# Nanobody design against a bacterial ferredoxin

Target ferredoxin: MQVYKGLNYGGSEWTPKFVASIDPEKCIGCGRCVKVCSQGVLGFGYLDDGEEDRMRASIANKDKCIGCRACGMTCVKKAYSFEPKAV

Starting nanobody (the binder), numbered sequentially along the chain: QVQLQESGGGLVQAGSSLRLACAATGSSYYIYNMGWYRQAPGKQRGMVAIINILGYTKYADSVKGRFTISRDNAKNTVYLQMNSLKPEDTATYYCHANAFDDDEDYYDAEKYWGQGTQVTVSS

In silico complex, binder last:
Amino acid sequence: MQVYKGLNYGGSEWTPKFVASIDPEKCIGCGRCVKVCSQGVLGFGYLDDGEEDRMRASIANKDKCIGCRACGMTCVKKAYSFEPKAV
Amino acid sequence: QVQLQESGGGLVQAGSSLRLACAATGSSYYIYNMGWYRQAPGKQRGMVAIINILGYTKYADSVKGRFTISRDNAKNTVYLQMNSLKPEDTATYYCHANAFDDDEDYYDAEKYWGQGTQVTVSS
């Protein structure tokens, strides 16, 4: 399967990995990922799971994702999954 | 460790306003959520309002439009402006925070509670 490829400044190919999901069981709602994302992809959602403390990171604007994975790299709970984009 | 110190409770008449404040100390910790819970006698403790470090808020349905939560990140202080108070708002109000030690390699979310401040609304 072919996947979307980007070019760095020097013209070398790289494969963007776009945000796919955030595991609500691992996420603690700390917000570091929302802060680091320069593209406005992420926000917060409220989970009604019968527990206290309901806010978790959520994918609000997936179409804005550029595949840089900064959100996953800052996530201390490793709650993110990523995928390339099929072309 | 995070310590939470509430202030602003008291006895007021229905229709009055109160403003609660809660200051958090323990600045080595990353305090990402702060909020207010309340518990009336014979009832379970329930969420009143929460606010995260980025300003996202959530309110209990029973207080929407009457209560406003706000946060001063520089002072690590959360406020609850309570307008149009009703007798059913009578409860012990607890400050709550979620935090972790930002200097650790492994982060467990920790929950902190204040000792509570009494709000009593008479008819």
């Amino acid at each position: 399967m072919q996947v979307y490829k980007g070019l760095n400044y020097g013209g070398s190919e790289w494969t963007p990995k776009f945000v796919a999901s955030i595991d609500p069981e691992k996420c603690i709602g700390c917000g570091r990922c929302v802060k680091v994302c320069s593209q406005g992809v992420l926000g917060f959602g409220y989970l009604d799971d019968g527990e206290e403390d309901r806010m978790r990171a959520s994918i609000a604007n997936k179409d804005k994702c550029i595949g840089c994975r900064a959100c996953g790299m800052t996530c201390v709970k490793k709650a993110y999954s990523f995928e390339p984009k099929a072309v | 460790q995070v310590q939470l110190q509430e202030s602003g409770g008291g006895l007021v008449q229905a229709g009055s306003s109160l403003r609660l404040a809660c200051a958090a100390t323990g600045s080595s910790y990353y305090i990402y959520n702060m909020g207010w819970y309340r518990q009336a006698p014979g009832k379970q403790r329930g969420m009143v309002a929460i606010i995260n470090i980025l300003g996202y808020t959530k309110y209990a349905d029973s207080v929407k439009g009457r209560f406003t939560i706000s946060r001063d990140n520089a002072k690590n202080t959360v406020y609850l402006q309570m307008n149009s108070l009703k007798p059913e708002d009578t409860a012990t109000y607890y400050c709550h925070a979620n935090a972790f030690d930002d200097d650790e390699d492994y982060y467990d979310a920790e929950k902190y509670w204040g000792q509570g401040t009494q709000v009593t609304v008479s008819s």

All structures and binding effects described here are computed predictions, not measurements.

## CDR1 and CDR2 side chains

Tyr32Phe leaves predicted binding essentially unchanged from the starting design, which remains the reference. In CDR1, Tyr32 lies against target Ile28, Gly29 and Cys30 and hydrogen-bonds to the Ile28 backbone. Phenylalanine keeps the packing without the bond, suggesting that the hydroxyl adds little.

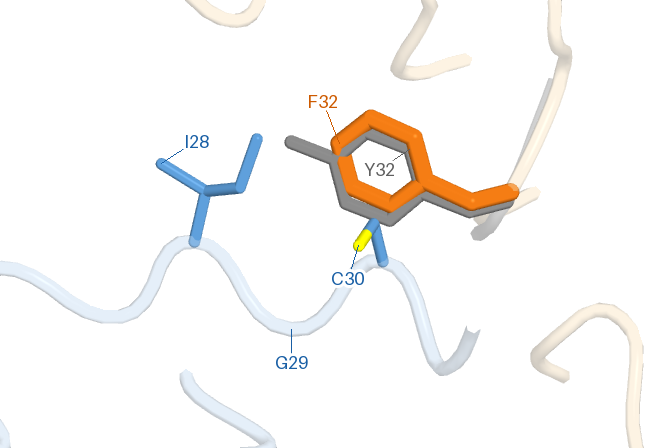
Tyr32Phe beside target Ile28, Gly29 and Cys30, with the old side chain gray, the new one orange and target residues blue. Throughout, dashed lines are the polar contacts of just the one model drawn; the text counts only contacts that most of the models share.

With Tyr56Ile in CDR2, predicted binding is reduced. The tyrosine rests on target Gly43 and Phe44, whereas the mutant cannot be placed reliably. A branched aliphatic group may be a poor substitute for a flat ring here.

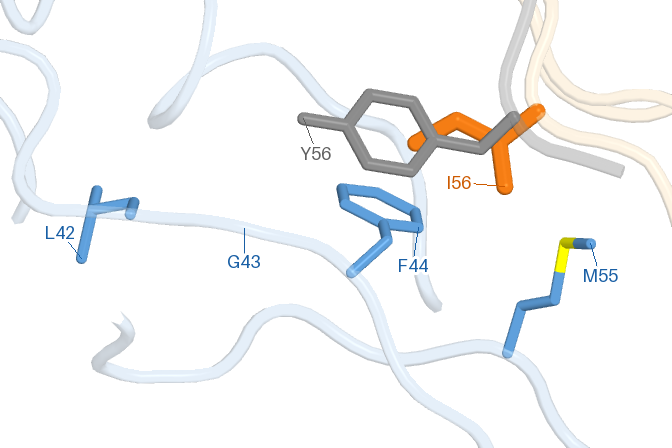
Tyr56Ile with target Leu42, Gly43, Phe44 and Met55.

Tyr56Arg is also inferior by the computed score. Again the docking is uncertain, so no new contacts can be read. Both substitutions remove the ring, which points to aromatic packing on target Phe44 as the useful feature.

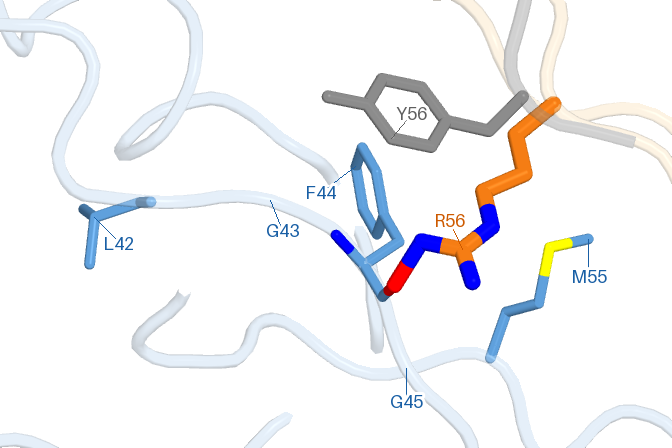
Tyr56Arg with target Leu42 through Gly45 and Met55.

Asn52Trp reduces predicted binding. This CDR2 asparagine nestles against target Phe44 and Met55, and the mutant has no dependable binding geometry. The space may be too tight for an indole.

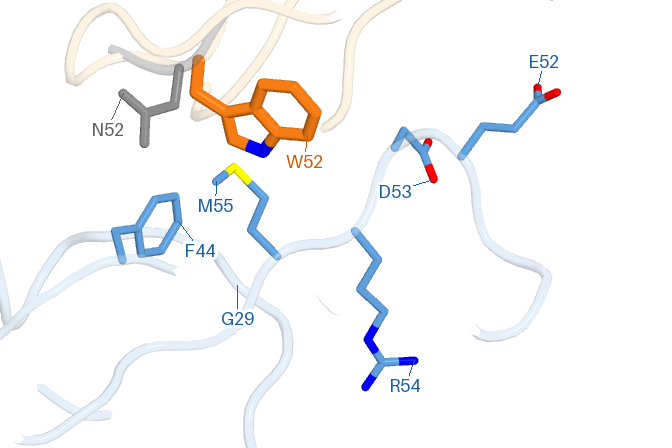
Asn52Trp with target Phe44, Met55 and nearby residues.

Predicted binding improves with Lys58Val, which becomes the reference. The CDR2 lysine touches target Tyr46, while valine reaches both Tyr46 and Met55, a patch that plausibly suits a compact nonpolar group. In the binder framework, Met47 now meets target Tyr46, and Arg45 takes over from binder Lys111 as the salt-bridge partner of target Glu52.

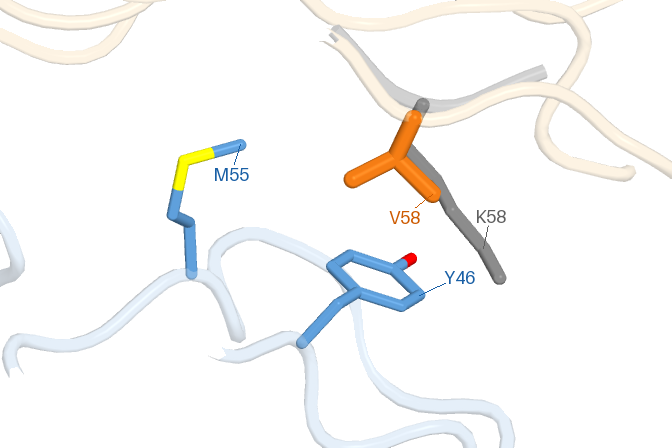
Lys58Val with target Tyr46 and Met55.

## The target's Ile28–Lys35 stretch and Asp53

The mutant Tyr32Pro/Leu54Tyr/Asp102Arg is inferior by the computed score. Proline retains only the contact with target Cys30. Tyr54 in CDR2 exchanges target Val34 for Lys35 while staying on Gly31 and Phe44. In CDR3, Arg102 loses the aspartate's salt bridge to target Arg32 and finds no lasting partner. Lost packing and charge reversal are plausible costs, but their shares cannot be separated.

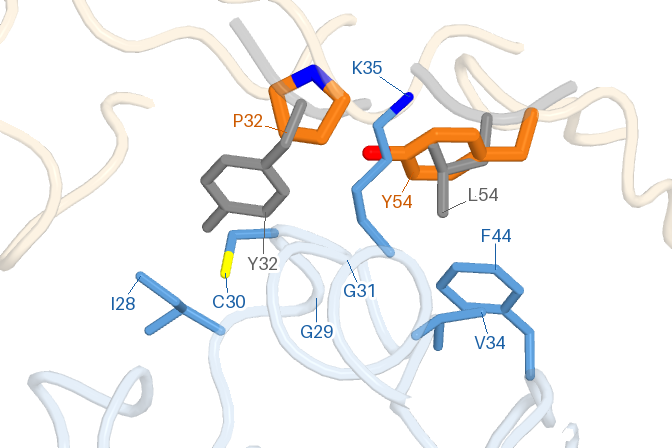
Leu54Tyr and Tyr32Pro with target Ile28 through Gly31, Val34, Lys35 and Phe44.

Asn98Glu in CDR3 reduces predicted binding. The asparagine sits against target Asp53, while glutamate only grazes target Ile28, and the bridge from binder Arg45 to target Glu52 disappears. An added negative charge is probably unwelcome near these acidic residues.

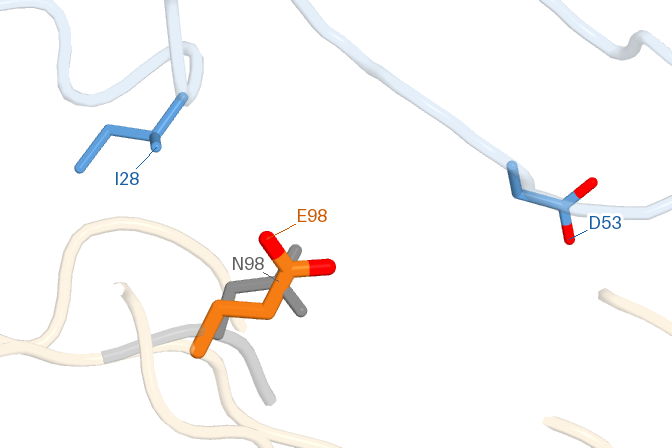
Asn98Glu with target Ile28 and Asp53.

Tyr32Phe/Leu54Phe/His96Tyr improves predicted binding and is carried forward as the reference. Phe32 keeps its packing on the target's Ile28–Cys30 loop, and Phe54 trades target Val34 for Lys35 while retaining Gly31 and Phe44. In CDR3, His96 hardly reaches target Asp53, but Tyr96 packs against it and forms a hydrogen bond. Binder Asn33 also bonds to Asp53, and binder Ile50 gains contact with it. Tyr32Phe was neutral alone, so the other two changes are likelier contributors, though neither is isolated.

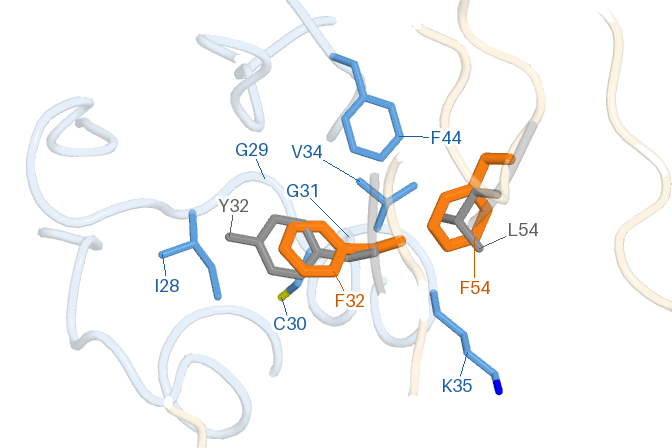
Leu54Phe and Tyr32Phe with target Ile28 through Gly31, Val34, Lys35 and Phe44.

## Around target Tyr46, Cys30 and Met55

Restoring lysine with Val58Lys reduces predicted binding. Either side chain touches target Tyr46, but the mutant loses the contacts of binder Arg45 with target Glu52, binder Met47 with Tyr46, and binder Asn52 with target Phe44. Valine's advantage seems to lie in how it lets neighboring residues settle.

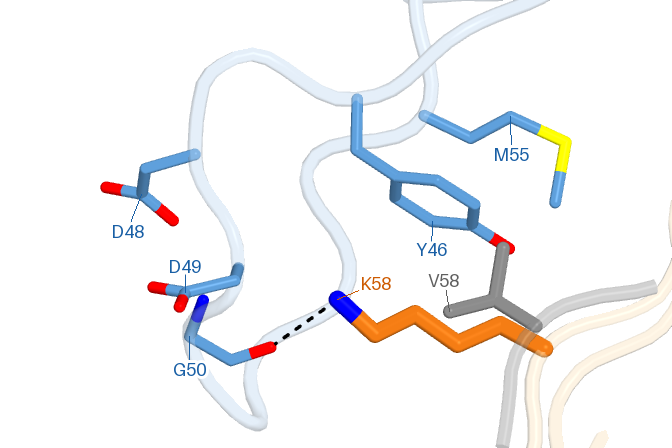
Val58Lys with target Tyr46, Asp48, Asp49, Gly50 and Met55.

For Tyr30Gln/Tyr56Arg/Lys111Arg, predicted binding is greatly reduced. In the reference, Tyr30 in CDR1 packs on target Cys30 and bonds to its backbone, Tyr56 covers target Phe44 and Met55, and Lys111 in CDR3 bonds to the target Glu52 backbone. The mutant yields no trustworthy complex. Tyr56Arg was unfavorable alone and may explain part of the drop.

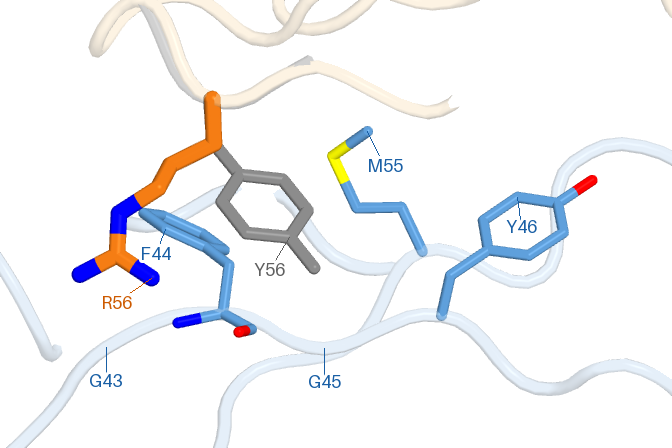
Tyr56Arg, with the mutant overlaid on the reference pose, beside target Gly43 through Tyr46 and Met55.

Tyr30Gly leaves predicted binding about the same, and the reference keeps its tyrosine. Glycine gives up both interactions with target Cys30, but binder Phe100 gains contact with that residue and may compensate. The bridge from binder Asp102 to target Arg32 also goes, without evident net cost.

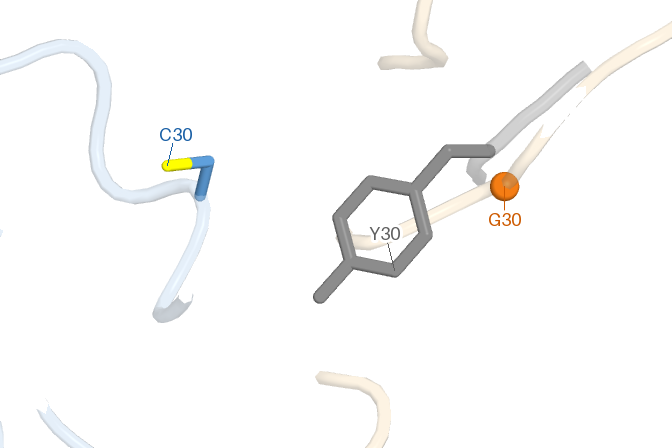
Tyr30Gly with target Cys30.

Phe32Tyr/Phe54Leu/Val58Lys is far inferior by the computed score. Tyr32 covers the same target loop as phenylalanine, Leu54 exchanges target Gly31 for Val34, and Lys58 still touches target Tyr46. Binder Asn33 loses its hold on target Asp53, and framework Tyr37 leaves target Glu52. The mutant retains Tyr96, so that residue alone does not sustain the gain. The drop exceeds that of Val58Lys alone, hinting that Phe54 matters.

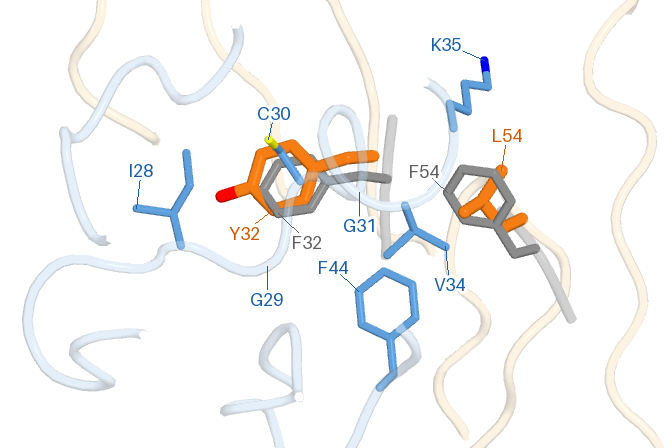
Phe54Leu and Phe32Tyr with target Ile28 through Gly31, Val34, Lys35 and Phe44.

Asn33Arg in CDR1 sharply reduces predicted binding. Arginine replaces the asparagine's hydrogen bond to target Asp53 with a salt bridge and bonds to the backbones of target Ile28, Gly29 and Met55. These attractive contacts do not account for the result. Binder Ile50 and Asn98 both lose their interactions with Asp53, however, and binder Arg45 loses target Glu52, so the long side chain may disrupt an established network.

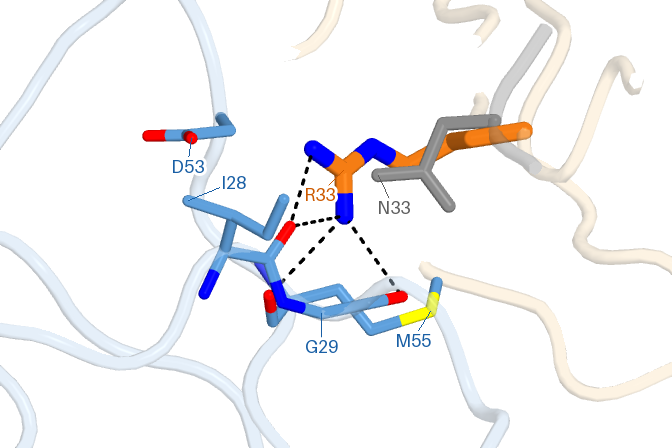
Asn33Arg with target Ile28, Gly29, Asp53 and Met55.

Predicted binding falls with Val58Phe/Tyr107Trp/Asp108Glu. Phe58 extends from target Tyr46 onto Gly45 and Met55. In CDR3, Trp107 keeps target Val76 and adds Arg32 but loses a backbone hydrogen bond to target Lys77. Glu108 has no steady partner, whereas aspartate brushes Lys77, and binder Asp102 loses its bridge to Arg32. Broader packing does not pay off here, though no single change can be blamed.

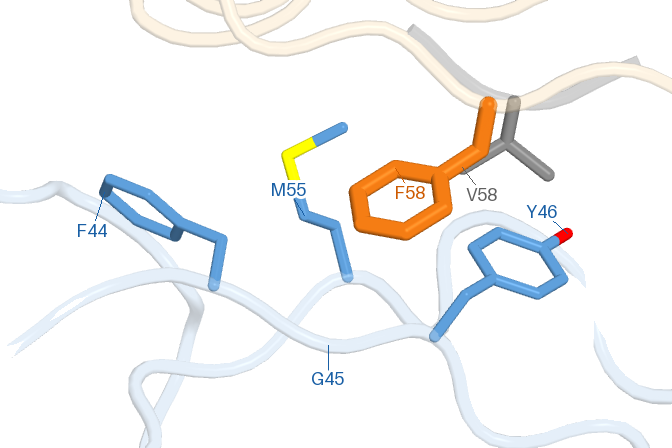
Val58Phe with target Phe44, Gly45, Tyr46 and Met55.

## CDR2 against target Phe44 and Met55

Asn52Asp greatly reduces predicted binding. The asparagine packs on target Phe44 and Met55, and the mutant cannot be docked with confidence. Aspartate is nearly the same size, so charge against these nonpolar residues is the likely problem. Together with Asn52Trp, this suggests that the position needs to be both small and neutral.

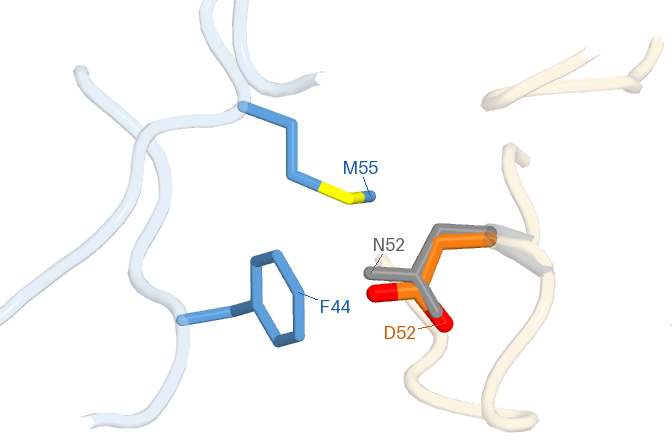
Asn52Asp, with the mutant overlaid on the reference pose, beside target Phe44 and Met55.

By the computed score, Ile50Trp is far inferior. This CDR2 isoleucine fits among target Tyr46, Asp53 and Met55, while the mutant has no reliable placement. Tryptophan probably overfills the space.

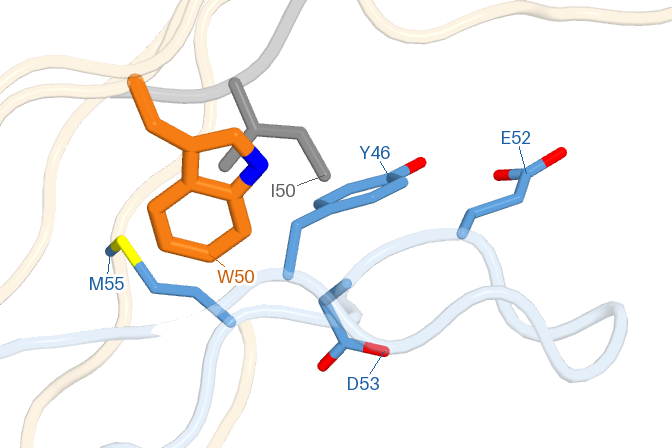
Ile50Trp with target Tyr46, Glu52, Asp53 and Met55.

Tyr30Phe/Phe54Tyr/Tyr56Ser causes a large reduction in predicted binding. It removes a hydroxyl from the ring on target Cys30, adds one to the ring on target Gly31, Lys35 and Phe44, and deletes the ring on target Phe44 and Met55. The resulting complex is too uncertain to interpret. Earlier mutants make the loss of Tyr56 a leading suspect, though Tyr56Ser is not tested alone.

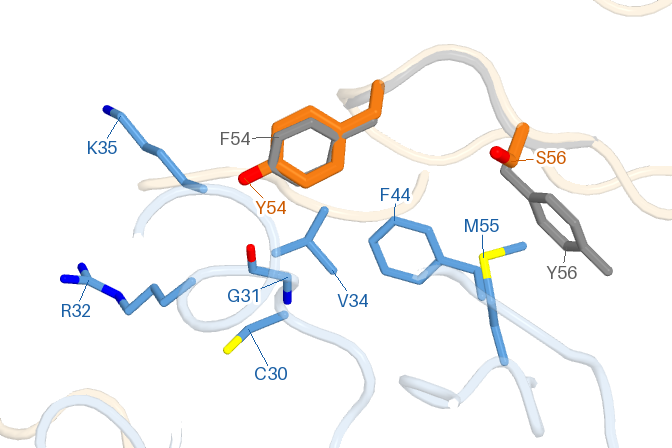
Phe54Tyr and Tyr56Ser, with the mutant overlaid on the reference pose, beside target Cys30 through Arg32, Val34, Lys35, Phe44 and Met55.

## Near the target's acidic loop

Asn98Lys is superior by the computed score and becomes the reference. The asparagine's hydrogen bond to target Asp53 gives way to one between lysine and the target Ile28 backbone. The gain comes despite a nearby like charge on target Arg56. Given the loss with glutamate, this position may favor a long hydrogen-bond donor, or positive charge in the vicinity of Asp53.

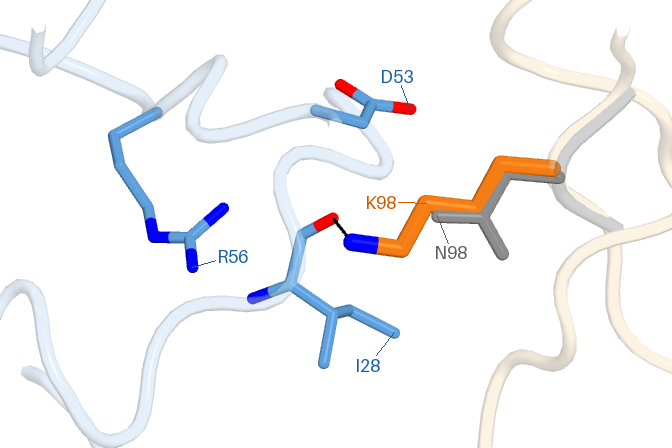
Asn98Lys with target Ile28, Asp53 and Arg56.

On this reference, Val58Lys reduces predicted binding by a large margin. Lysine keeps target Tyr46 and adds a hydrogen bond to the target Gly50 backbone, while binder Lys111 forms a bridge to target Glu52. However, binder Arg45 loses its own bridge to Glu52, and binder Tyr37 detaches from target Glu52 and Asp53. Lysine again appears to unsettle the framework contacts.

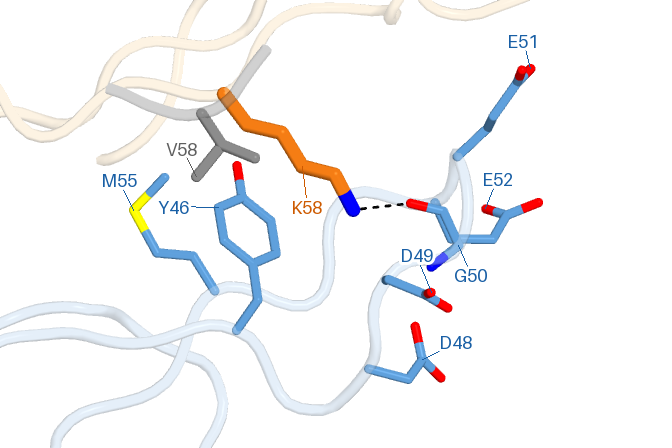
Val58Lys with target Tyr46, Asp48 through Glu52, and Met55.

## The whole interface

The best design carries Tyr32Phe/Leu54Phe/Lys58Val/His96Tyr/Asn98Lys. Its predicted binding is greatly improved over the start, and its modelled interface is moderately confident.

Final nanobody: QVQLQESGGGLVQAGSSLRLACAATGSSYYIFNMGWYRQAPGKQRGMVAIINIFGYTVYADSVKGRFTISRDNAKNTVYLQMNSLKPEDTATYYCYAKAFDDDEDYYDAEKYWGQGTQVTVSS

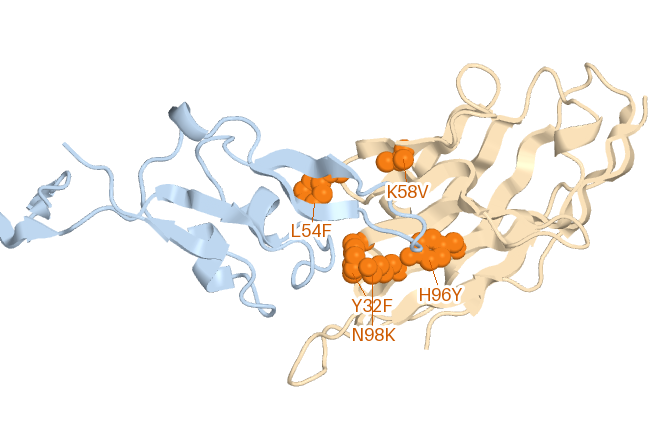
The final complex, with the target pale blue, the binder pale orange and side chains that differ from the start as orange spheres.

Against target Phe44, Tyr46 and Met55, the predictions favor a closely fitted CDR2: a moderate aliphatic group at binder position 50, a small neutral amide at 52, tyrosine at 56 and compact valine at 58. Phenylalanine at 54 belongs to the best combination, without separate proof of its contribution. On the target's Ile28–Cys30 loop, either phenylalanine or tyrosine serves at binder position 32, and binder Tyr30 appears dispensable.

Around target Glu52 and Asp53, the predictions favor neutral hydrogen-bonding groups at binder positions 33 and 96, with lysine at 98 reaching the target Ile28 backbone. The bridge from framework Arg45 to Glu52 accompanies the better designs, and its loss recurs among inferior mutants.

The changes to avoid, by these predictions, are tryptophan at binder position 50 or 52, acidic residues at 52 or 98, arginine at 33, lysine at 58 and removal of the ring at 56. Extra contacts are a poor bargain when they displace those already surrounding target Glu52 and Asp53.